User: The target is the TACO1/YebC-like second and third domain-containing protein from Fusarium.

Target sequence: MSLEVLMPPDIAMVIDAETDNKTRTLHDLRLVVKKAGGVVGSTTFYFTRRGRAVFKAKECGPSLSDVLDEAIEHEGLEDVEELPEGDFLAWTQPNTLTAITEALSKKFELEILDADIVWAPNEDTKVSIDTTEQADALDMLFNGLKEYPEVRAIYANVRQGAVGDEEWDKVERNLDV

Starting minibinder: SAKRPRYIATMRKFQAMLFGIMRTFEERGLSLDELPALRRQLKERAAQHDPEEAEHLYAMIDVFFDQLAEEVRAR

The two are predicted to dock like this:
Amino acid sequence: MSLEVLMPPDIAMVIDAETDNKTRTLHDLRLVVKKAGGVVGSTTFYFTRRGRAVFKAKECGPSLSDVLDEAIEHEGLEDVEELPEGDFLAWTQPNTLTAITEALSKKFELEILDADIVWAPNEDTKVSIDTTEQADALDMLFNGLKEYPEVRAIYANVRQGAVGDEEWDKVERNLDV
Amino acid sequence: SAKRPRYIATMRKFQAMLFGIMRTFEERGLSLDELPALRRQLKERAAQHDPEEAEHLYAMIDVFFDQLAEEVRAR
């Protein structure tokens, strides 16, 4: 299940939970959100539902260019990025995630580290977090949500602005994009 | 595209209206009888925008008021 939240002034969030009691879980999570000043509302403007797969780098493995050339063969493979440690991040349409993940893993002999359907924040609507106060508020909210073991993922349309790395790390560690 | 900055500003404007309505509810309450008129007024304003923009606004407004109605009933 997903809970969609709007936080003042222009932050949006999606909270994914797995639960046997949707009514109780929604009630509990909405109270945490309400205490933080948020309201429930559709977030369709801020997020795109996408497939996201991560493949482990290997020695003498494919280059980013090699993987991008393969993308032409796969309708639904939207983008591939190289992560800082050399792992590959592939973005797909949700309905093609499994097929593309298996095809790339087989083609390039890469270990699959992760493959999931996510709420990817749209880049043009991301909000910069510029102050310690903003970061602390998000940290408190995310920790409050994560106290519920039903919560599997938190997505938010935020990026590091002027806030320092230590304060940003507290926010980012709870986010699933 | 050239529409994105105006579109973002429109979304922020409607979000601010929703936050204000929630503040009103928390400070002095709202009756269930008031909610349909408020929802209609916001959706009529949303309808003045481009169709794609309006669809996002309708979803935002409807989800908000469905939840607000539950909270009003619970008080």

The structures and binding effects here are model predictions, so experiments might show something different.

What happens with Arg4Asn/Tyr7Phe/Ile8Lys in the binder?

Model: All three original residues rest against target Phe45. Arg4 also forms a salt bridge with target Asp124, and Ile8, in helix 1, touches target Asp124 and Thr125. The changes are expected to reduce affinity greatly, so the starting design remains the baseline. The variant has no reliable placement on the target, though losing a charge pair and putting lysine against an aromatic ring could both hurt.

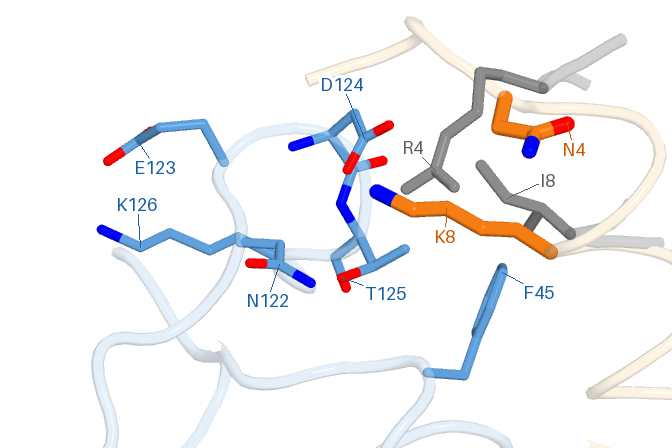
Ile8Lys and Arg4Asn are overlaid on the earlier pose near target Phe45, Asp124 and Thr125, with old side chains gray, new ones orange and target residues blue. These views use one predicted model apiece and draw its polar contacts as dashes; some don't hold up in repeat predictions, and the text doesn't count them.

User: What about His56Phe/Phe64Asp/Glu71Gln?

Model: In helix 3, His56 hydrogen-bonds to target Thr44, Phe64 covers target Val39, and Glu71 pairs with target Lys34. This round is expected to reduce affinity and is set aside. Its binding position is uncertain. Phenylalanine cannot supply histidine's hydrogen bond, and aspartate probably suits the nonpolar valine poorly.

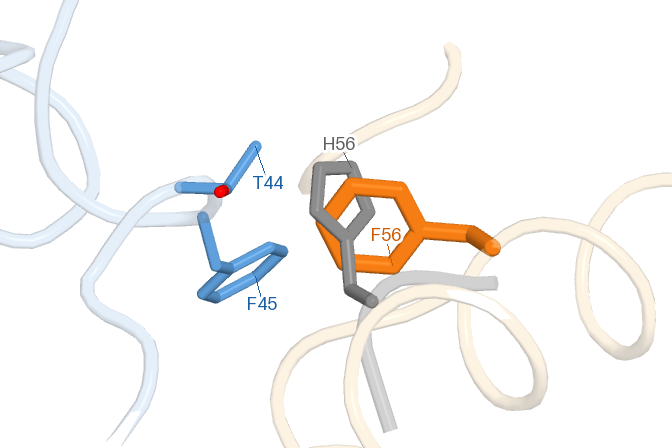
His56Phe is shown beside target Thr44 and Phe45.

User: How does Met22Asn/Glu53Leu fare?

Model: Met22 in helix 1 touches target Val39, while Glu53 in helix 3 has no lasting contact. The pair is expected to enhance affinity greatly and becomes the baseline. Asn22 still meets Val39, and Leu53 now reaches target Phe45. Extra nonpolar cover for that ring is a plausible reason, although neither change is tested alone.

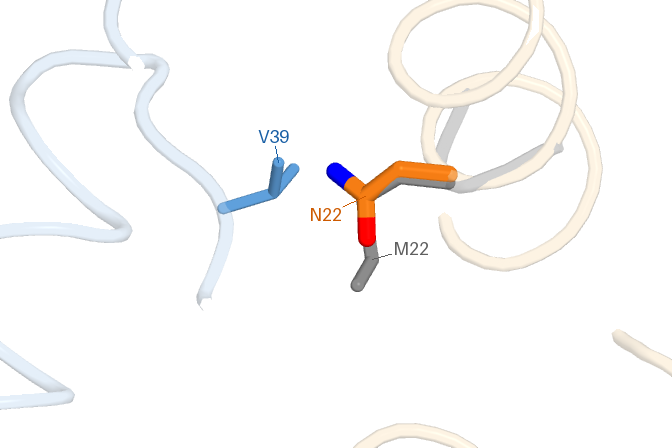
Met22Asn appears next to target Val39.

User: What does Ile8Ala/Phe64Val/Arg75Phe do on that baseline?

Model: Ile8 lies against target Phe45, Asp124 and Thr125, Phe64 meets target Val39, and Arg75 sits near the similarly charged target Lys34. A large reduction in affinity is expected, so the baseline stays. No dependable pose emerges. Shrinking two nonpolar side chains may cost more than any relief from charge repulsion provides.

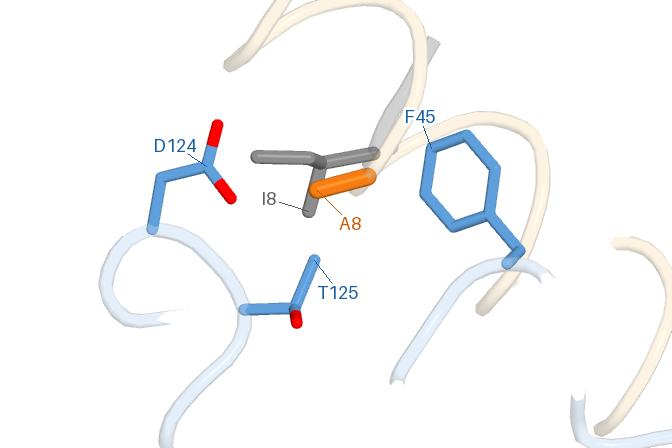
Ile8Ala is overlaid on the earlier pose beside target Phe45, Asp124 and Thr125.

User: And Ile8Arg/Gln67Leu?

Model: Ile8 adjoins target Phe45, while Gln67 in helix 3 hydrogen-bonds to target Arg30 and touches target Val40. Together the changes are expected to reduce affinity sharply, and they are dropped. The complex is too uncertain to read new contacts from, but a long, charged arginine may fit poorly where isoleucine sits.

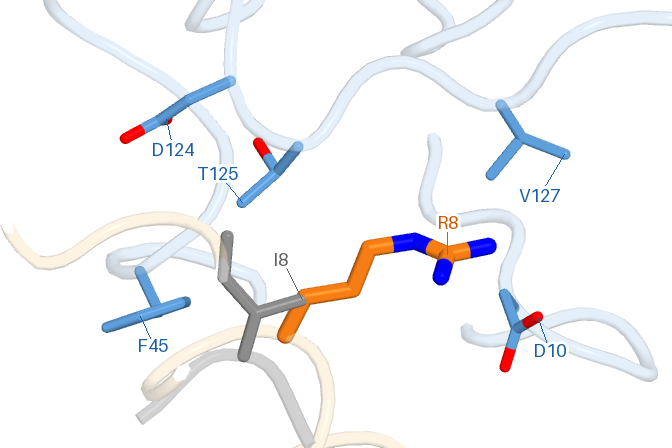
Ile8Arg is overlaid on the earlier pose near target Asp10, Phe45, Asp124 and Thr125.

User: What comes of Tyr7Asp/Lys13Glu/Val63Ala?

Model: Tyr7 leans on target Phe45, Lys13 has no steady partner, and Val63 in helix 3 meets target Val40 and Gly41. These changes are expected to enhance affinity, and all three join the baseline. Asp7 still touches Phe45, Glu13 stays out of contact, and Ala63 lies against target Gly41 and Ser42. In the binder's opening loop, Lys3 takes over from Arg4 at target Phe45 and Asp124. The smaller alanine may let helix 3 settle better, but the loop rearrangement or the added negative charge could also contribute.

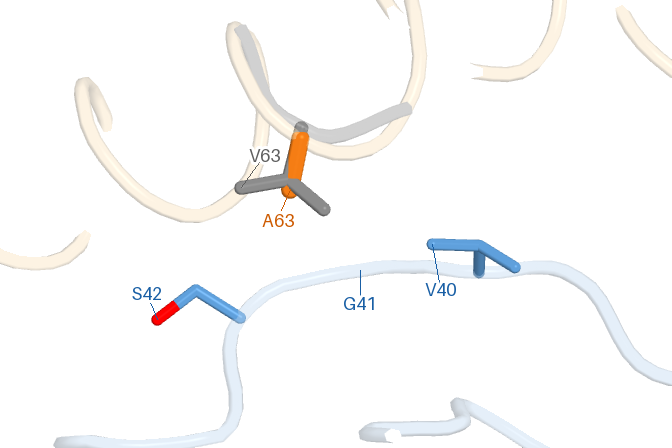
Val63Ala is shown with target Val40, Gly41 and Ser42.

User: How about Lys3Arg/Ile8Tyr/Arg12Glu?

Model: Lys3 and Ile8 both touch target Phe45 and Thr125, and Arg12 forms a salt bridge with target Asp10. The set is expected to reduce affinity and is not kept. Arg3 and Tyr8 add hydrogen bonds to the target backbone at Phe45 and Asp124, respectively, but Glu12 puts a negative charge beside Asp10. That repulsion may outweigh the new bonds.

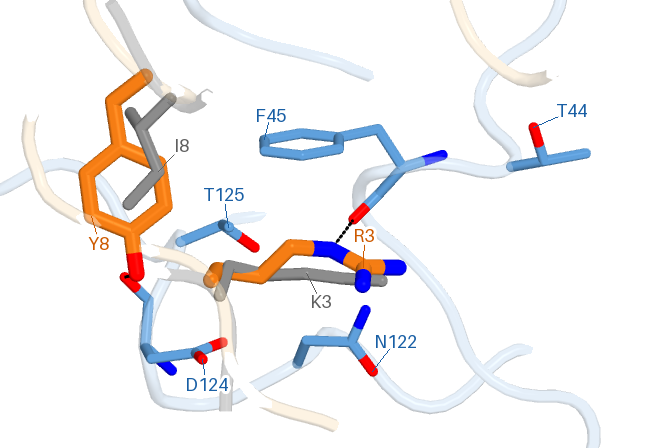
Lys3Arg and Ile8Tyr appear near target Phe45, Asp124 and Thr125.

User: What is predicted for Ser1Trp/His56Ser/Phe64Trp?

Model: Ser1 grazes target Asp124, His56 hydrogen-bonds to target Thr44 and the backbone of target Phe45, and Phe64 covers target Val39. Affinity is expected to fall steeply, leaving the baseline in place. Trp1 reaches target Thr48 and Trp64 still meets Val39, but Ser56 loses both hydrogen bonds, and binder Leu53 comes away from Phe45. Serine is probably too short to support this patch, though the bulky tryptophans may share the blame.

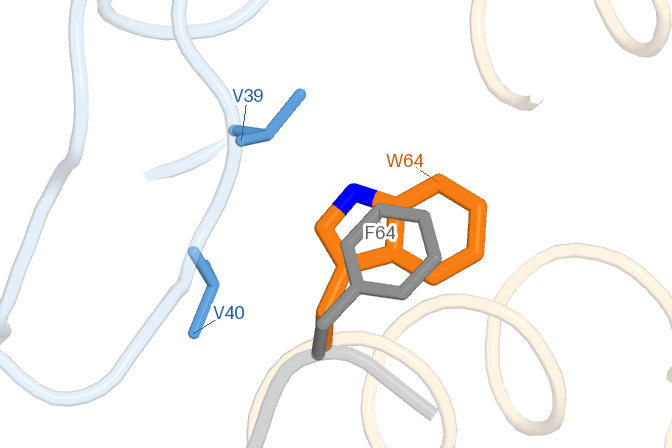
Phe64Trp is shown beside target Val39 and Val40.

User: And Arg12Met/Ala59Leu/Glu70Arg?

Model: Arg12 pairs with target Asp10, while Ala59 and Glu70 only brush target Ser42 and Arg30, respectively. Affinity is expected to stay about the same, so the baseline holds. Met12 touches Asp10 without a salt bridge, Leu59 makes only faint contact, and Arg70 brings positive charge near Arg30. The salt bridge at position 12 therefore seems dispensable.

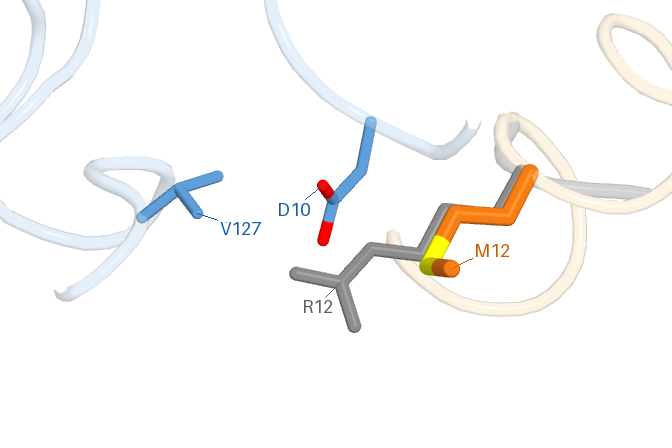
Arg12Met appears with target Asp10 and Val127.

User: What follows from Gln67Val/Glu71Gln?

Model: Gln67 hydrogen-bonds to target Arg30 and rests on target Val40, while Glu71 scarcely reaches target Lys34. Little change in affinity is expected, and neither change is adopted. Val67 keeps only the Val40 contact, and Gln71 has no stable partner, suggesting that these polar contacts contribute little.

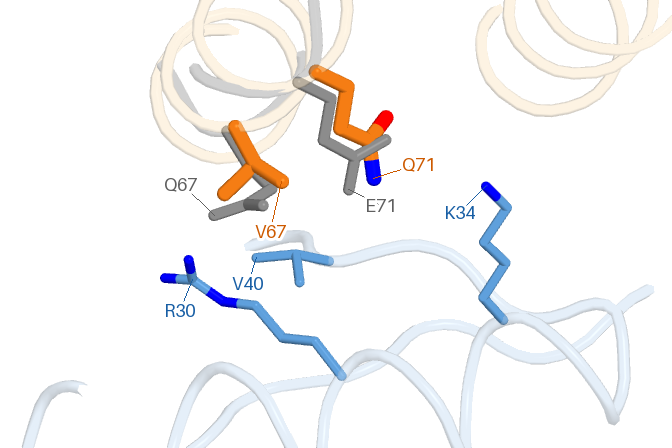
Gln67Val and Glu71Gln are shown near target Arg30, Lys34 and Val40.

User: How does Met11Leu/Arg12Met/Met60Tyr compare?

Model: Met11 lies against target Phe45 and Tyr46, Arg12 pairs with target Asp10, and Met60 in helix 3 touches target Leu6. This round is expected to reduce affinity greatly and is discarded. The variant cannot be placed with confidence. Since Arg12Met is tolerated in another combination, suspicion falls on replacing the flexible methionines with a branched leucine and a bulky tyrosine.

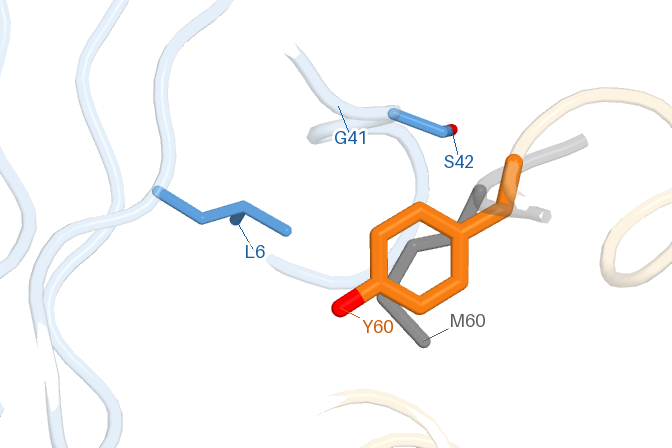
Met60Tyr appears beside target Leu6, Gly41 and Ser42.

User: What about Ile8Leu/Phe19Trp/Gln67Leu?

Model: Ile8 meets target Phe45 and Thr125, and Gln67 bonds to target Arg30. Phe19, in helix 1, sits among target Leu6, Met7, Pro8, Pro9 and Val39. The expected result is a large reduction in affinity, so the baseline is retained. Trp19 keeps the same neighbors and Leu67 loses the hydrogen bond, while Leu8 only skims the target and binder Met11 loses target Tyr46. Looser packing around position 8 or crowding by tryptophan could be responsible.

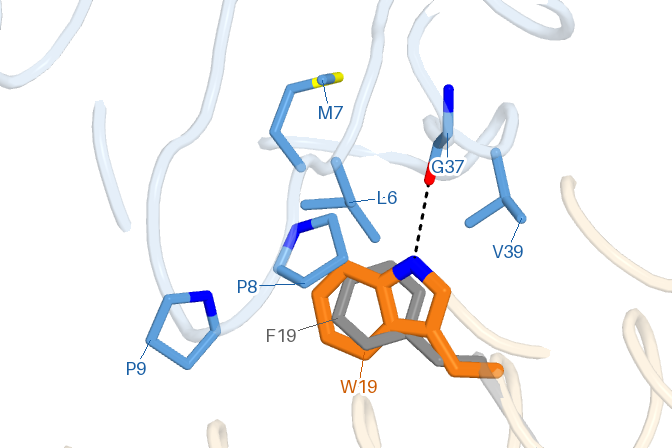
Phe19Trp is shown among target Leu6, Met7, Pro8, Pro9 and Val39.

User: What does Gln15Ser/His56Gln/Gln67Asp do?

Model: Gln15 in helix 1 touches target Leu6 and hydrogen-bonds to target Tyr46. His56 bonds to target Thr44 and Phe45, and Gln67 to target Arg30. Expected affinity is essentially unchanged, as is the baseline. Ser15 makes only light contact, but Gln56 preserves both of histidine's hydrogen bonds, Asp67 forms a salt bridge with Arg30, and binder Asn22 gains a bond to target Lys34. Gains and losses may cancel.

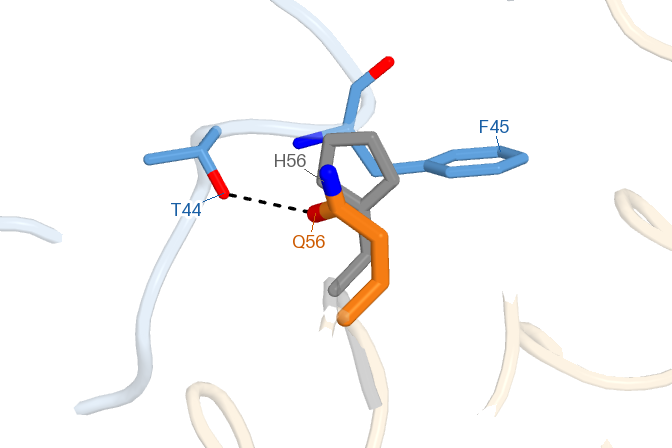
His56Gln appears next to target Thr44 and Phe45.

User: And Gln15Met/Gln67Asp?

Model: The two glutamines hydrogen-bond to target Tyr46 and Arg30, respectively. Replacing them is expected to leave affinity about level, and the pair is not carried forward. Met15 lies against target Leu6, Asp10 and Tyr46, while Asp67 pairs with target Arg30 and Lys34. These contacts may simply make up for the lost hydrogen bonds.

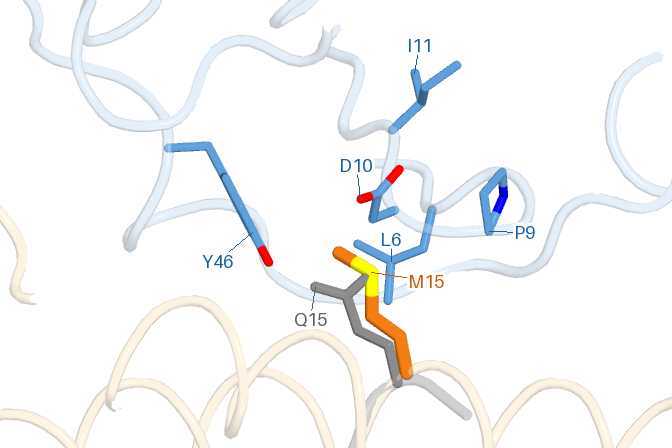
Gln15Met is shown with target Leu6, Asp10 and Tyr46.

User: What happens with Asp7Tyr/Met60Gln/Ala63Asn?

Model: Asp7 touches target Phe45, Met60 meets target Leu6, and Ala63 faces target Gly41 and Ser42. The combination is expected to reduce affinity, so it is left behind. Gln60 and Asn63 gain hydrogen bonds to the backbone of Ser42 and Gly41, respectively, and binder Arg4 replaces Lys3 at the interface again. The new bonds may not repay the cost of stripping water from two polar side chains, and restoring Tyr7 may matter too.

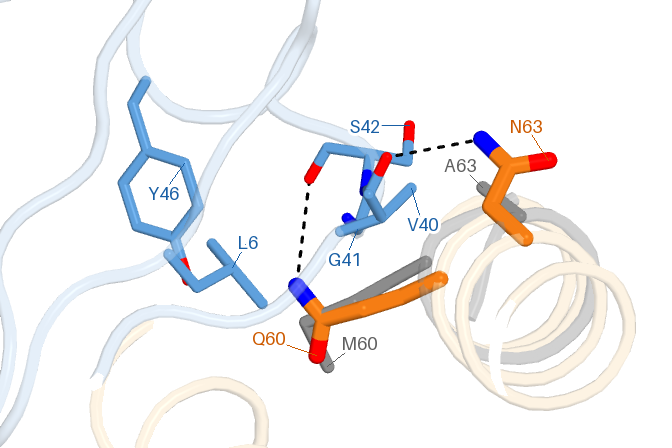
Met60Gln and Ala63Asn appear near target Leu6, Gly41 and Ser42.

User: How does Ala54Arg/Leu57Ile fare?

Model: Neither of these helix 3 residues has a steady target contact. No appreciable shift in affinity is expected, and the baseline stands. Arg54 and Ile57 also stay off the target, which probably explains the result.

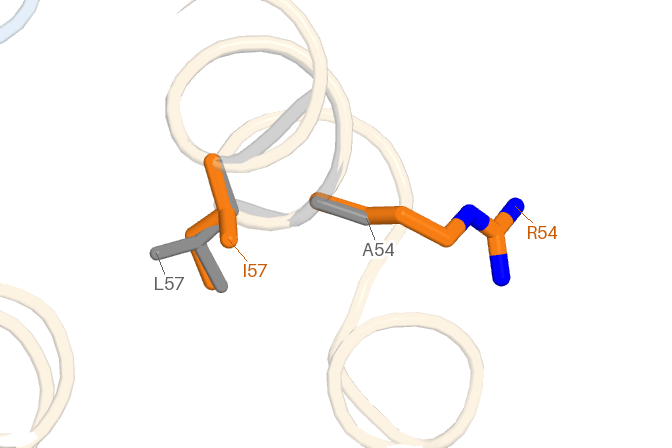
Ala54Arg and Leu57Ile are shown with no target residue close enough to draw.

User: What about Gln15Ile/Phe19Ile/Phe64Tyr?

Model: Gln15 bonds to target Tyr46, Phe19 spans target Leu6 through Pro9, and both phenylalanines touch target Val39. Affinity is expected to remain similar, so nothing is adopted. Ile15 meets target Leu6 and Asp10, Ile19 keeps Pro8 and Val39, and Tyr64 stays on Val39. The patch seems to accept a smaller nonpolar residue at 19, perhaps helped by binder Arg12 now reaching Pro9.

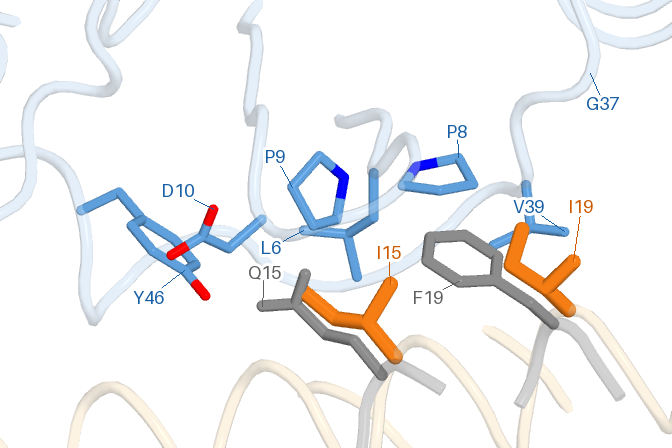
Phe19Ile and Gln15Ile appear among target Leu6, Pro8, Asp10, Val39 and Tyr46.

User: And Lys3Met/Gln15Asp?

Model: Lys3 touches target Phe45, Asp124 and Thr125, while Gln15 lies against target Leu6 and Tyr46. This pair is expected to reduce affinity greatly and is not kept. Met3 retains much of lysine's contact. Asp15 still hydrogen-bonds to Tyr46 but loses the close packing. Because the short serine is tolerated at 15 in another combination, the likelier problem is a negative charge near nonpolar Leu6 and the target's acidic Asp10.

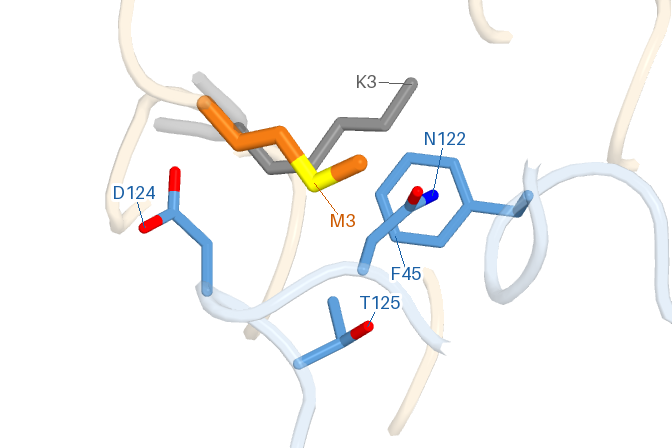
Lys3Met is shown beside target Phe45, Asn122, Asp124 and Thr125.

User: Which design comes out best overall?

Model: It carries Tyr7Asp/Lys13Glu/Met22Asn/Glu53Leu/Val63Ala. Together these changes are expected to enhance affinity greatly over the start, and the interface is predicted with confidence.

Final sequence: SAKRPRDIATMREFQAMLFGINRTFEERGLSLDELPALRRQLKERAAQHDPELAEHLYAMIDAFFDQLAEEVRAR

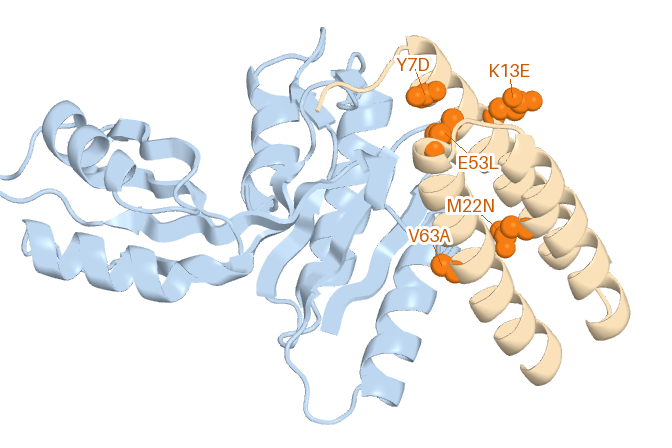
The whole final complex shows the target in pale blue and the binder in pale orange, with side chains that differ from the start as orange spheres.

User: What does this target want from a binder?

Model: Every round combines changes, so preferences at single positions are inferences. The predictions favor nonpolar cover around target Phe45 from binder Ile8, Met11 and Leu53, with histidine or glutamine at 56 to hydrogen-bond to target Thr44 and the Phe45 backbone. Over target Leu6 and Val39, they favor phenylalanine or isoleucine at binder position 19, methionine at 60, and phenylalanine or tyrosine at 64. A small alanine at 63 suits target Gly41 and Ser42.

Binder positions 12, 15 and 67 accept more variety, and added hydrogen bonds or salt bridges do not reliably enhance predicted affinity. The predictions argue against acidic residues at 12 or 15, replacing Ile8, losing the hydrogen bonds at 56, and putting small residues or tryptophan at 64.